Interviewer: The target is the dihydrolipoamide acyltransferase component of the branched-chain alpha-keto acid dehydrogenase complex from Pseudonocardia, perhaps only one domain of it. What chemical problem does the site pose for an antibody?

Designer: It is a mixed surface of strands and loops. Acidic side chains are plentiful, but lysines sit among them and small greasy patches lie between. A binder has to match charge locally, cover the greasy parts, and satisfy exposed backbone polar groups. Everything here, structures and binding effects alike, is computed; nothing is measured at the bench.

Interviewer: Here are the sequences, with each chain numbered sequentially from its first residue.
Target: MSTDIVMPQLGLTMETGILTGWLVQEGATVAQDDPVAEISTDKVEHELVAPADGVITILRPADDEAELPVGTVLARLN
Starting antibody, heavy-chain and light-chain variable domains: VH: QVQLQQPGAELVKPGASVKLSCKASGYTFTSHAMHWVKQRPGRGLEWIGRIFPNTDLTKYNEKFKSKATLTVDKPSSTAYMQLSSLTSEDSAVYYCARILTGSILIFAYWGQGTTLTVSS VL: QAVVTQESALTTSPGETVTLTCRSSTGAITEDDSVNWVQEKPDHLFTGLIGGISNRAPGVPARFSGSLIGDKAALTITGAQTEDEAIYFCALFENRIWVFGGGTKLTVL

In silico complex, binder last:
């Protein structure tokens, strides 16, 4: 069973976010709550953590120019 | 212990370039962005930009886009900032800084700074 | 680019409560903003104090607290100590970059 890592809603009015960086490499083994990525909006920089233990498969590259809808799958834990 | 080691001083001539270093230790270098900050007396701090070592993805303050170039050397866990076409306005203390992670982002870890003097 | 404004200097005494403020030129600072407070002591010694609005970094004394006061972010030192004499910078994440204020020189006499 895999677990998706998605673009979260950081505020009530947030519709998109930017994936600014990956803090782990493809195929890394992570534990629940390990930092895995940084995301931002115009006013917030925020750290995403792993929702569970697993091996990460990165599905989207970091890109300071791409706005991603809330709910976009960024990576998967297996 | 997270440590960011910078040379104390650099003296360079106008028109030259300089490459400032920041040697990181005490953490996994590729797991955190490295930020760079300029300080001039009476002018506060200016955020220059940051780089993610595992992807080389950079973001710059627009003010510094034509002045600064950020790079990393992963094997040595060292971040670099090259400053080009130096003028007296570039004389400043330059810091590398790393954010403490764990859901709340804090500029917790700073190098001691490199004092750059651009002098004829 | 946003301008972040702080008091240039404040003077307090040991045991007093002092509040430093941080204002953005682009609008009110709210709970939806990323704000940092950092302390500079002599010999370029920087320490991160506060992230978010009010979250203290590990090891930072409890006398340091962050808050919102009206449209501004605030750093309050409750029971200032002589070792709190320093320059205090706030930083805002604004239009996808970090913008620092000019710094407040706090003197404790």
């Amino acid at each position: 069973m895999s677990t998706d890592i998605v673009m979260p809603q950081l505020g009530l009015t947030m519709e998109t976010g930017i994936l600014t960086g990956w803090l782990v490499q493809e195929g890394a083994t992570v534990a629940q709550d390990d930092p895995v990525a940084e995301i931002s909006t115009d006013k917030v920089e925020h750290e995403l953590v792993a929702p569970a233990d697993g091996v990460i498969t990165i599905l989207r590259p970091a890109d300071d120019e791409a706005e991603l809808p809330v709910g976009t799958v960024l990576a998967r834990l297996n | 212990q997270v440590q960011l080691q910078q040379p104390g001083a650099e003296l360079v001539k106008p028109g030259a370039s300089v490459k400032l270093s920041c040697k990181a230790s005490g953490y996994t270098f590729t797991s955190h962005a490295m930020h760079w900050v300029k300080q001039r007396p009476g002018r506060g701090l200016e955020w220059i930009g940051r780089i993610f070592p595992n992807t080389d993805l950079t973001k710059y303050n627009e003010k510094f886009k034509s002045k600064a170039t950020l790079t990393v050397d992963k094997p040595s866990s060292t971040a670099y900032m090259q400053l080009s076409s130096l003028t007296s306005e570039d004389s400043a203390v330059y810091y590398c800084a790393r954010i403490l992670t764990g859901s709340i982002l804090i500029f917790a870890y700073w190098g001691q700074g490199t004092t750059l003097t651009v002098s004829s | 680019q946003a301008v972040v404004t702080q008091e240039s200097a404040l003077t307090t005494s040991p045991g007093e409560t002092v509040t430093l403020t941080c204002r953005s030129s682009t609008g009110a600072i709210t709970e939806d903003d990323s704000v940092n407070w950092v302390q500079e002591k002599p010999d370029h010694l920087f320490t991160g104090l506060i992230g978010g609005i009010s979250n203290r970094a590990p090891g930072v004394p409890a006398r340091f607290s962050g808050s919102l006061i009206g449209d501004k972010a605030a750093l309050t030192i409750t029971g200032a100590q002589t070792e709190d004499e320093a320059i205090y910078f706030c930083a805002l994440f604004e239009n996808r970059i970090w913008v620092f204020g000019g710094g407040t020189k706090l003197t404790v006499l």

Interviewer: Where does the starting antibody touch the target?

Designer: In the model, heavy-chain Arg50 forms a salt bridge with target Asp64, while heavy-chain Phe52 covers target Thr20, Gly21, Leu23 and Glu38. Heavy-chain Leu105 rests against target Glu45 and His46. On the other side, light-chain Phe93 spans target Ser40 and Asp42 to Glu45, and light-chain Asp33 pairs with target Lys43.

Interviewer: The first mutant combines heavy-chain p.Thr58Val with light-chain p.Ser34Lys. Would you expect the pair to destabilise the complex?

Designer: Yes, the complex is predicted to be strongly destabilised, so the baseline stays as it was. Thr58 makes only slight contact with target Asp64. Ser34 does more: it hydrogen-bonds to the backbone of target Glu45 and shares a backbone-to-backbone hydrogen bond with target Lys43. The mutant's modelled placement is too uncertain to show what replaces these contacts, and the pair cannot say which substitution is to blame.

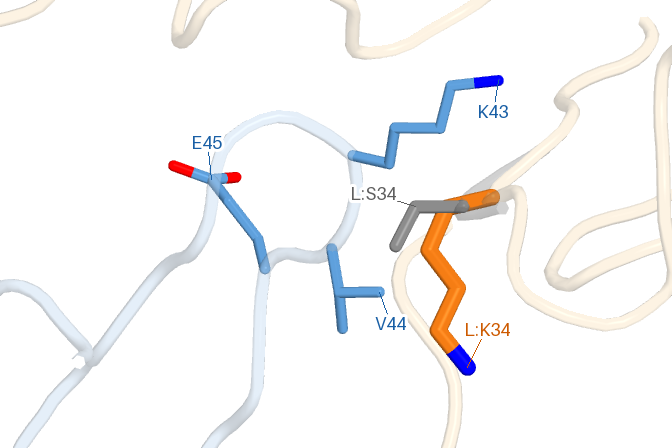
Light-chain p.Ser34Lys near target Lys43, Val44 and Glu45, with the old side chain gray, the new one orange and the target blue. The close-ups each come from a single predicted structure, whose polar contacts are dashed; the description keeps to bonds found in a majority of the models.

Interviewer: Next, heavy-chain p.Thr101Ile with light-chain p.Asn95Ile. Is this mutant expected to keep, gain or lose binding?

Designer: Likely to keep it, by prediction, with no advance on the baseline. Thr101 sits against target Pro35 and Glu47; Ile101 keeps both and adds target Leu23. Residue 95 holds target Asp42 through a backbone-to-backbone hydrogen bond, which survives the change of side chain. The extra greasy contact apparently brings no clear benefit.

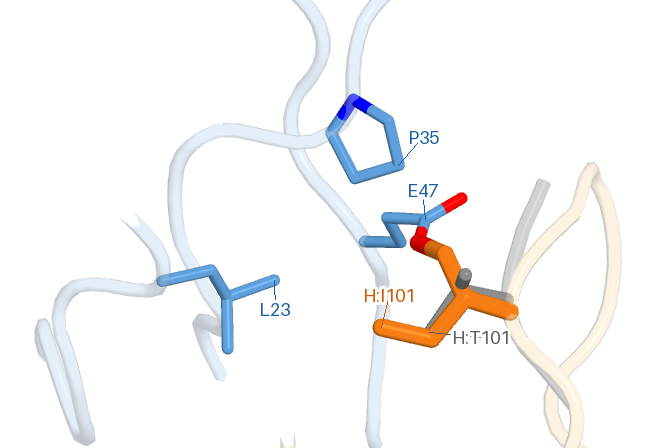
Heavy-chain p.Thr101Ile beside target Leu23, Pro35 and Glu47.

Interviewer: Still from the starting antibody, take light-chain p.Asp33Asn and p.Glu94Asp together. Better, worse or tie?

Designer: Better, as predicted, and both substitutions enter the baseline. The contacts don't explain it. Asp33 gives up its salt bridge with target Lys43, and Asn33 only grazes Lys43 and target Val44. Residue 94 lightly touches target Asp42 and Lys43 before and after. The gain belongs to the pair, since neither substitution is tested alone.

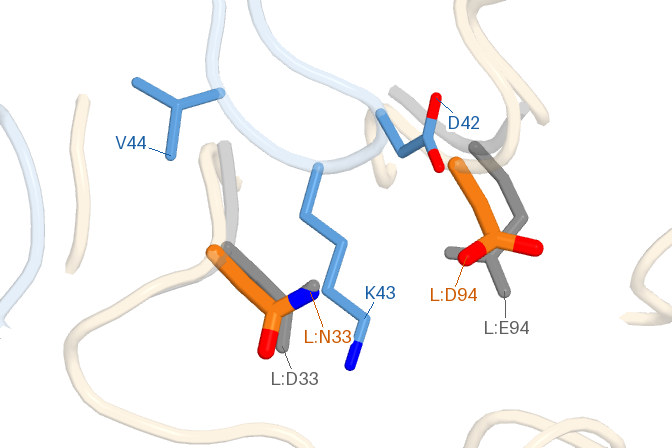
Light-chain p.Asp33Asn and p.Glu94Asp near target Asp42, Lys43 and Val44.

Interviewer: On that baseline, would heavy-chain p.Thr101Ser destabilise the complex?

Designer: No, predicted stability stays about the same, and the substitution is not carried forward. Thr101 packs against target Pro35; the smaller Ser101 makes only light contact with Pro35 and target Glu47. Light-chain Ser34 meanwhile settles against target Val44, which may offset the loss.

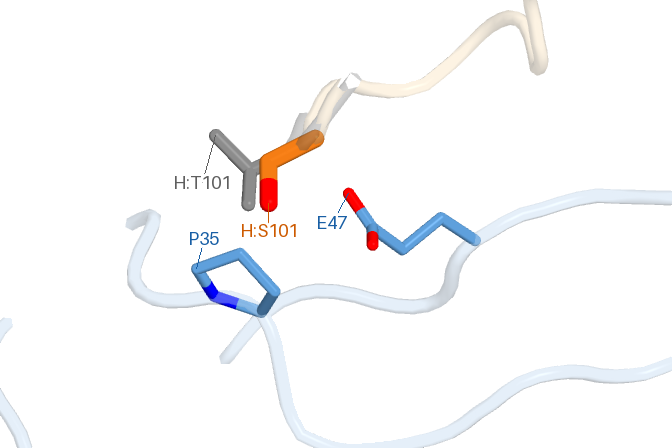
Heavy-chain p.Thr101Ser near target Pro35 and Glu47.

Interviewer: Now heavy-chain p.Arg50Gly with heavy-chain p.Gly102Thr. Keep, gain or lose?

Designer: Likely to lose binding, and by a large predicted margin; the baseline stands. Gly50 has no side chain to replace Arg50's salt bridge with target Asp64. At 102, a hydrogen bond from the antibody backbone to target Glu47 fades to a slight touch. Heavy-chain Asn54 also loses its bond to the backbone of target Trp22. Light-chain Arg96 gains one to the backbone of Asp64, evidently not enough. Losing a positive charge opposite Asp64 probably hurts, but the pair doesn't isolate it.

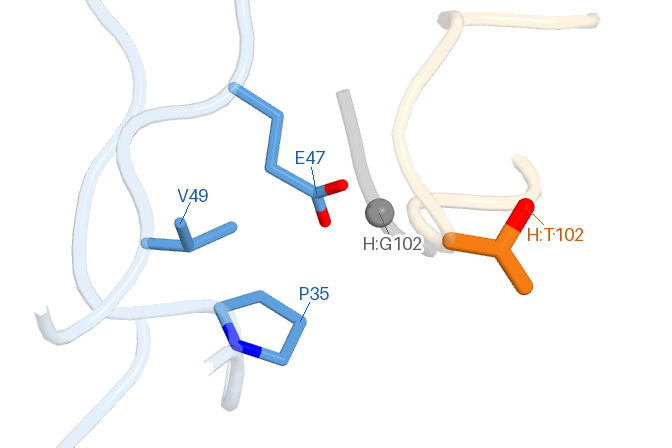
Heavy-chain p.Gly102Thr near target Pro35, Glu47 and Val49.

Interviewer: Consider heavy-chain p.Arg50Leu with heavy-chain p.Phe52Trp. Which tag?

Designer: Worse, by prediction, so neither is kept. Trp52 retains all of Phe52's packing on target Thr20, Gly21, Leu23 and Glu38, and adds a hydrogen bond to the backbone of Thr20. Leu50, however, finds no steady partner. Light-chain Arg96 now forms a salt bridge with target Asp64, yet the mutant still falls short. A likely reason is that uncharged leucine cannot pair with Asp64, though a share of the blame could lie with Trp52.

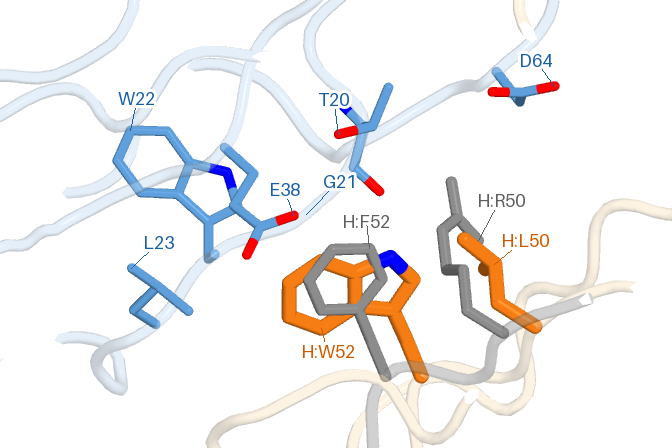
Heavy-chain p.Arg50Leu and p.Phe52Trp near target Thr20, Gly21, Trp22, Leu23, Glu38 and Asp64.

Interviewer: Moving along the third heavy-chain loop, would p.Ile99Tyr with p.Leu100Ser destabilise the complex?

Designer: No, the complex is predicted to be stabilised, and both substitutions join the baseline. Ile99 and Leu100 have no steady target contact. Tyr99 packs against target Glu45, and Ser100 hydrogen-bonds to target Glu47, while heavy-chain Leu105 loses its contact with Glu45. Polar groups probably suit this acidic stretch better than purely greasy ones, but the two effects remain unseparated.

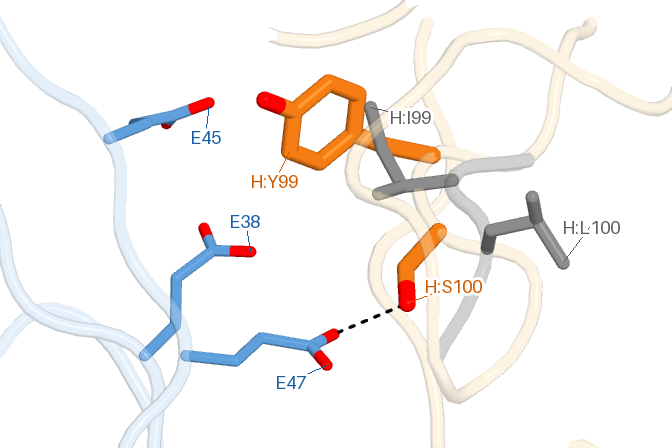
Heavy-chain p.Ile99Tyr and p.Leu100Ser near target Glu38, Glu45 and Glu47.

Interviewer: With those in place, heavy-chain p.Thr30Tyr and p.Asn54Gln come together. Keep, gain or lose?

Designer: Likely to keep binding, with no predicted gain, so the baseline is unchanged. Residue 30 only brushes target Leu23, as threonine or as tyrosine. Asn54 hydrogen-bonds to the backbone of target Trp22 and Val24; Gln54 instead packs on both and on target Gln25. One kind of contact seems to stand in for the other.

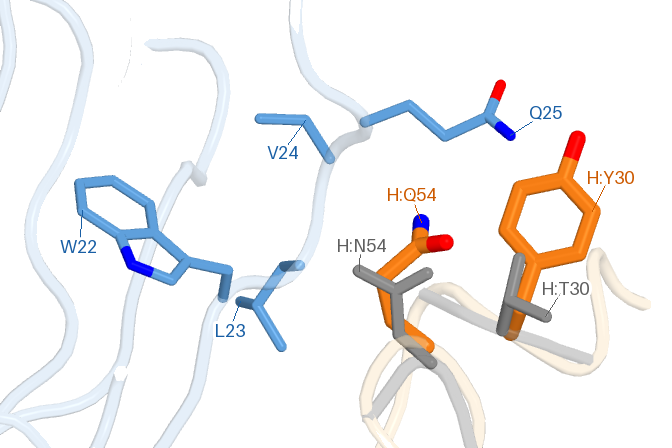
Heavy-chain p.Thr30Tyr and p.Asn54Gln near target Trp22, Leu23, Val24 and Gln25.

Interviewer: Heavy-chain p.Thr101Ser returns, now beside Tyr99 and Ser100. Better, worse or tie?

Designer: Better, in the prediction, and Ser101 is carried forward. This substitution stands alone, but its contacts don't explain the gain: residue 101 has no steady target contact before or after. Elsewhere, heavy-chain Leu105 regains packing on target Glu45, while light-chain Asn33 and Trp98 lose contact with target Lys43 and Glu45 respectively. The same substitution made no clear difference earlier, so its effect appears to depend on its surroundings.

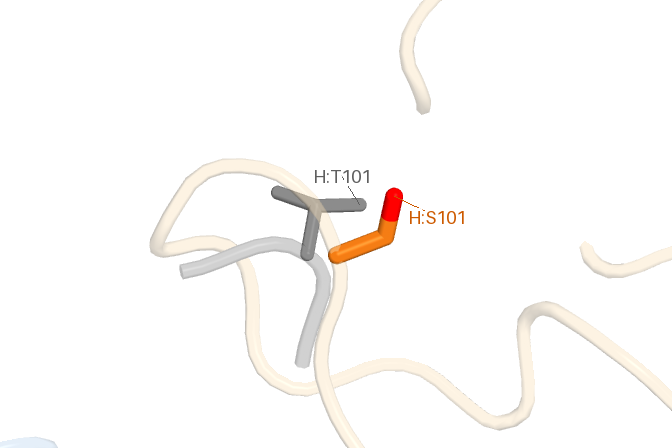
Heavy-chain p.Thr101Ser, with no target residue close enough to be drawn.

Interviewer: Would heavy-chain p.Phe52Tyr with p.Asn54Val destabilise this baseline?

Designer: No, the complex is predicted to be stabilised, and both are kept. Tyr52 covers the same target residues as Phe52, namely Thr20, Gly21, Leu23 and Glu38, and adds hydrogen bonds to Thr20 and Glu38. Val54 trades Asn54's hydrogen bonds to the backbone of target Trp22 and Val24 for packing across Trp22 to Gln25. Tyrosine's mix of aromatic ring and polar hydroxyl plausibly helps, but the gain belongs to the pair.

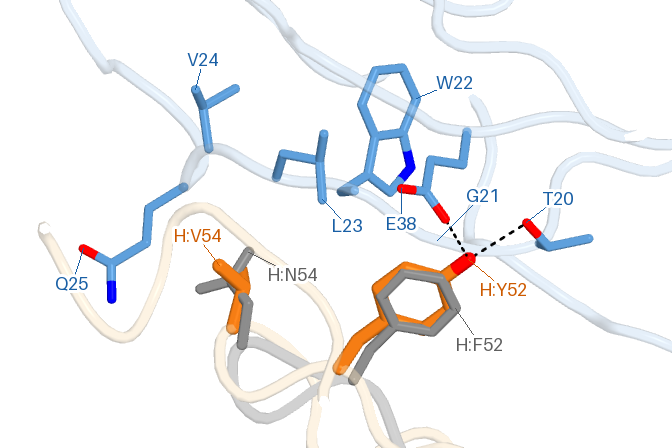
Heavy-chain p.Phe52Tyr and p.Asn54Val near target Thr20, Gly21, Trp22, Leu23, Val24, Gln25 and Glu38.

Interviewer: Next are heavy-chain p.Ile104Ser and p.Leu105Lys. Keep, gain or lose?

Designer: Likely to lose some binding, by prediction; the baseline stays. Residue 104 has no steady contact either way. Leu105 packs on target Glu45 and His46, whereas Lys105 packs on target Val44 and hydrogen-bonds to His46 and the backbone of Glu45. Heavy-chain Ser101 gains contacts with target Glu38 and Glu47, but Tyr99 loses its packing on Glu38 and its hydrogen bond to Glu45. The new polar contacts probably don't repay what is lost around them.

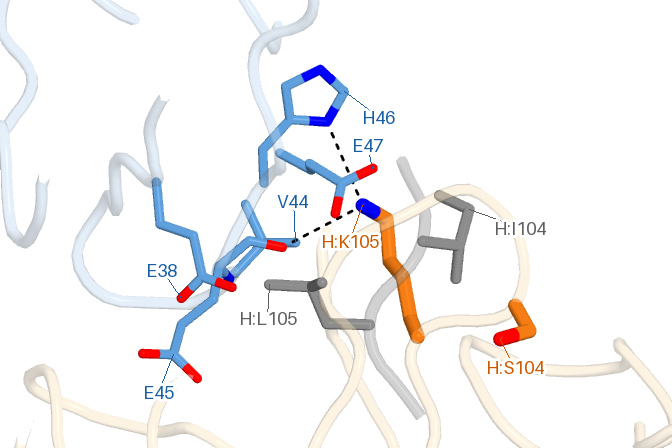
Heavy-chain p.Ile104Ser and p.Leu105Lys near target Glu38, Val44, Glu45, His46 and Glu47.

Interviewer: Heavy-chain p.Val54Asn restores the original residue, alongside heavy-chain p.Ser103Gly. Which tag?

Designer: Tie, as predicted, and the baseline keeps Val54 and Ser103. Asn54 recovers its hydrogen bonds to the backbone of target Trp22 and Val24 but gives up valine's broader packing. Residue 103 touches target Glu47 only lightly in both forms. Position 54 seems to accept either solution.

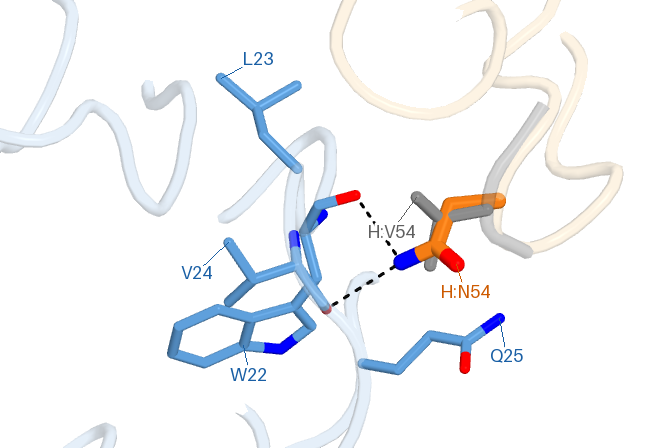
Heavy-chain p.Val54Asn near target Trp22, Leu23, Val24 and Gln25.

Interviewer: Light-chain p.Ser34Lys now appears alone. Would it destabilise the complex?

Designer: Yes, strongly, according to the prediction, so Ser34 remains. Lys34 keeps the backbone-to-backbone hydrogen bond with target Lys43 and the packing on target Val44, but loses serine's side-chain bond to the backbone of Glu45. It also brings a positive charge close to Lys43, a likely source of repulsion. Here the substitution is isolated, so the predicted harm is its own.

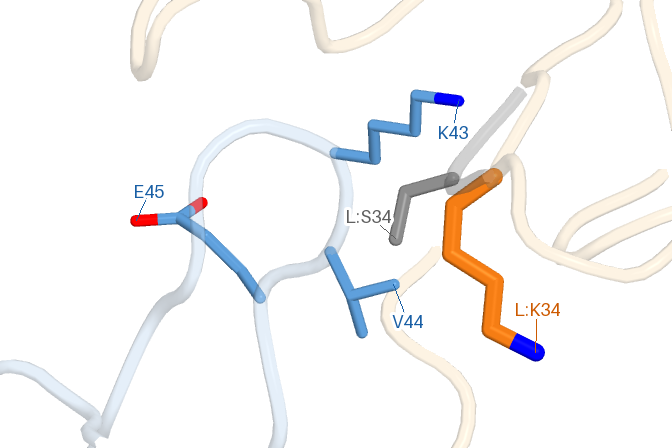
Light-chain p.Ser34Lys near target Lys43, Val44 and Glu45.

Interviewer: And heavy-chain p.Tyr99Leu with p.Ser103Glu: keep, gain or lose?

Designer: Likely to keep binding, with no predicted advantage, so neither is adopted. Tyr99 packs on target Glu38 and Glu45 and hydrogen-bonds to Glu45; Leu99 barely reaches Glu45. Glu103, in turn, packs on target His46 and hydrogen-bonds to it through the antibody backbone. These new contacts may compensate for losing the tyrosine.

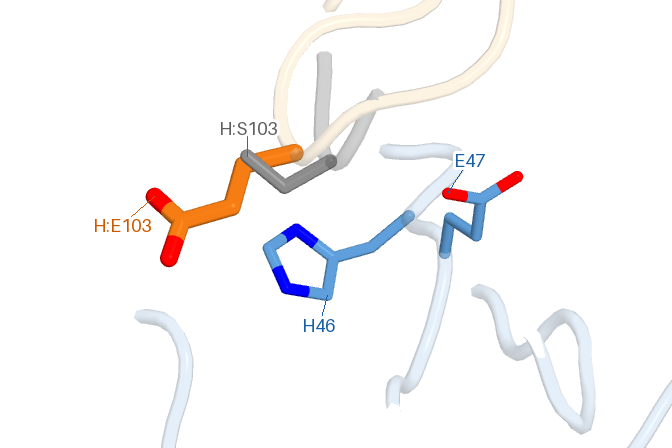
Heavy-chain p.Ser103Glu near target His46 and Glu47.

Interviewer: Then light-chain p.Ser34Arg with p.Phe93Gly. Better, worse or tie?

Designer: Worse, by a large predicted margin; the baseline stands. Arg34 forms a salt bridge with target Glu45 and packs on Lys43, Val44 and Glu45, but serine's bond to the Glu45 backbone is gone. Gly93 loses nearly all of Phe93's packing on target Ser40 and Asp42 to Glu45. Heavy-chain Lys59 and light-chain Arg96 also lose contacts, with target Asp64 and Asp42 respectively. Removing a large aromatic probably leaves a gap, though the pair doesn't divide the blame.

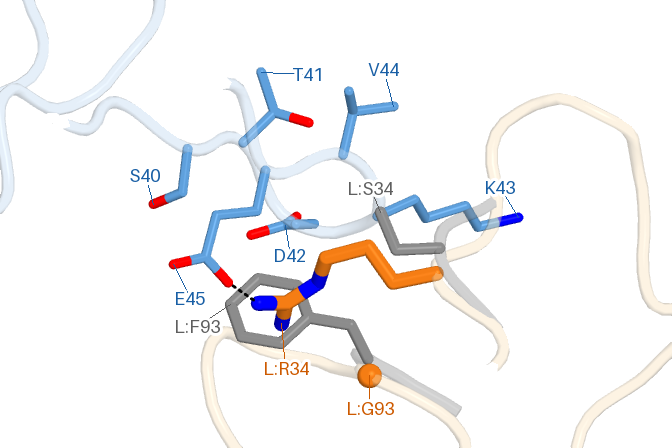
Light-chain p.Ser34Arg and p.Phe93Gly near target Ser40, Thr41, Asp42, Lys43, Val44 and Glu45.

Interviewer: Which design stands as the overall best?

Designer: The baseline with heavy-chain Tyr52, Val54, Tyr99, Ser100 and Ser101, and light-chain Asn33 and Asp94. It is predicted to be far better than the starting antibody, though whether it really binds is unknown.
Final antibody, heavy-chain and light-chain variable domains: VH: QVQLQQPGAELVKPGASVKLSCKASGYTFTSHAMHWVKQRPGRGLEWIGRIYPVTDLTKYNEKFKSKATLTVDKPSSTAYMQLSSLTSEDSAVYYCARYSSGSILIFAYWGQGTTLTVSS VL: QAVVTQESALTTSPGETVTLTCRSSTGAITEDNSVNWVQEKPDHLFTGLIGGISNRAPGVPARFSGSLIGDKAALTITGAQTEDEAIYFCALFDNRIWVFGGGTKLTVL

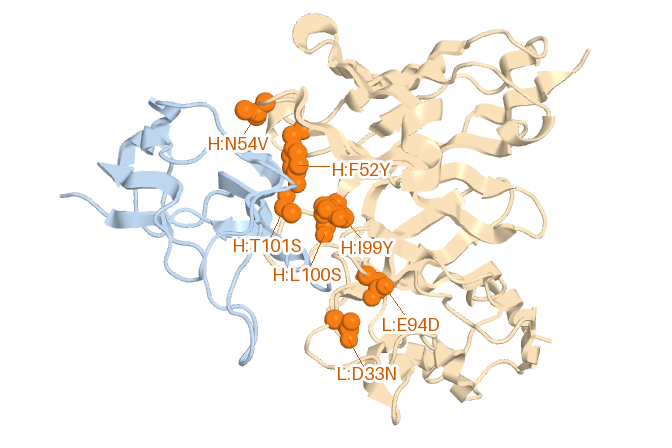
The whole final complex, with the target pale blue, the antibody pale orange and the side chains that differ from the start shown as orange spheres.

Interviewer: So what does this target want from a binder?

Designer: The predictions favor a positive side chain at heavy-chain 50, facing target Asp64; both mutants without Arg50 do worse, though each carries a second substitution. At heavy-chain 52 they favor an aromatic over target Thr20, Gly21, Leu23 and Glu38, with tyrosine adding polar contacts. Heavy-chain 54 is forgiving: asparagine, glutamine and valine all serve.

In the third heavy-chain loop, Tyr99 and Ser100 help as a pair, but tyrosine isn't shown to be essential. Leucine looks preferable to lysine at 105, with the doubt of a paired test. Ser101 helps only in the later setting.

On the light chain, the clearest advice is to keep small, uncharged Ser34 and avoid lysine there; arginine also fares badly, alongside the loss of Phe93. A broad aromatic at 93 is the safer choice. Asn33 with Asp94 is favored despite losing a salt bridge, a reminder that counting charge pairs alone doesn't predict the better design.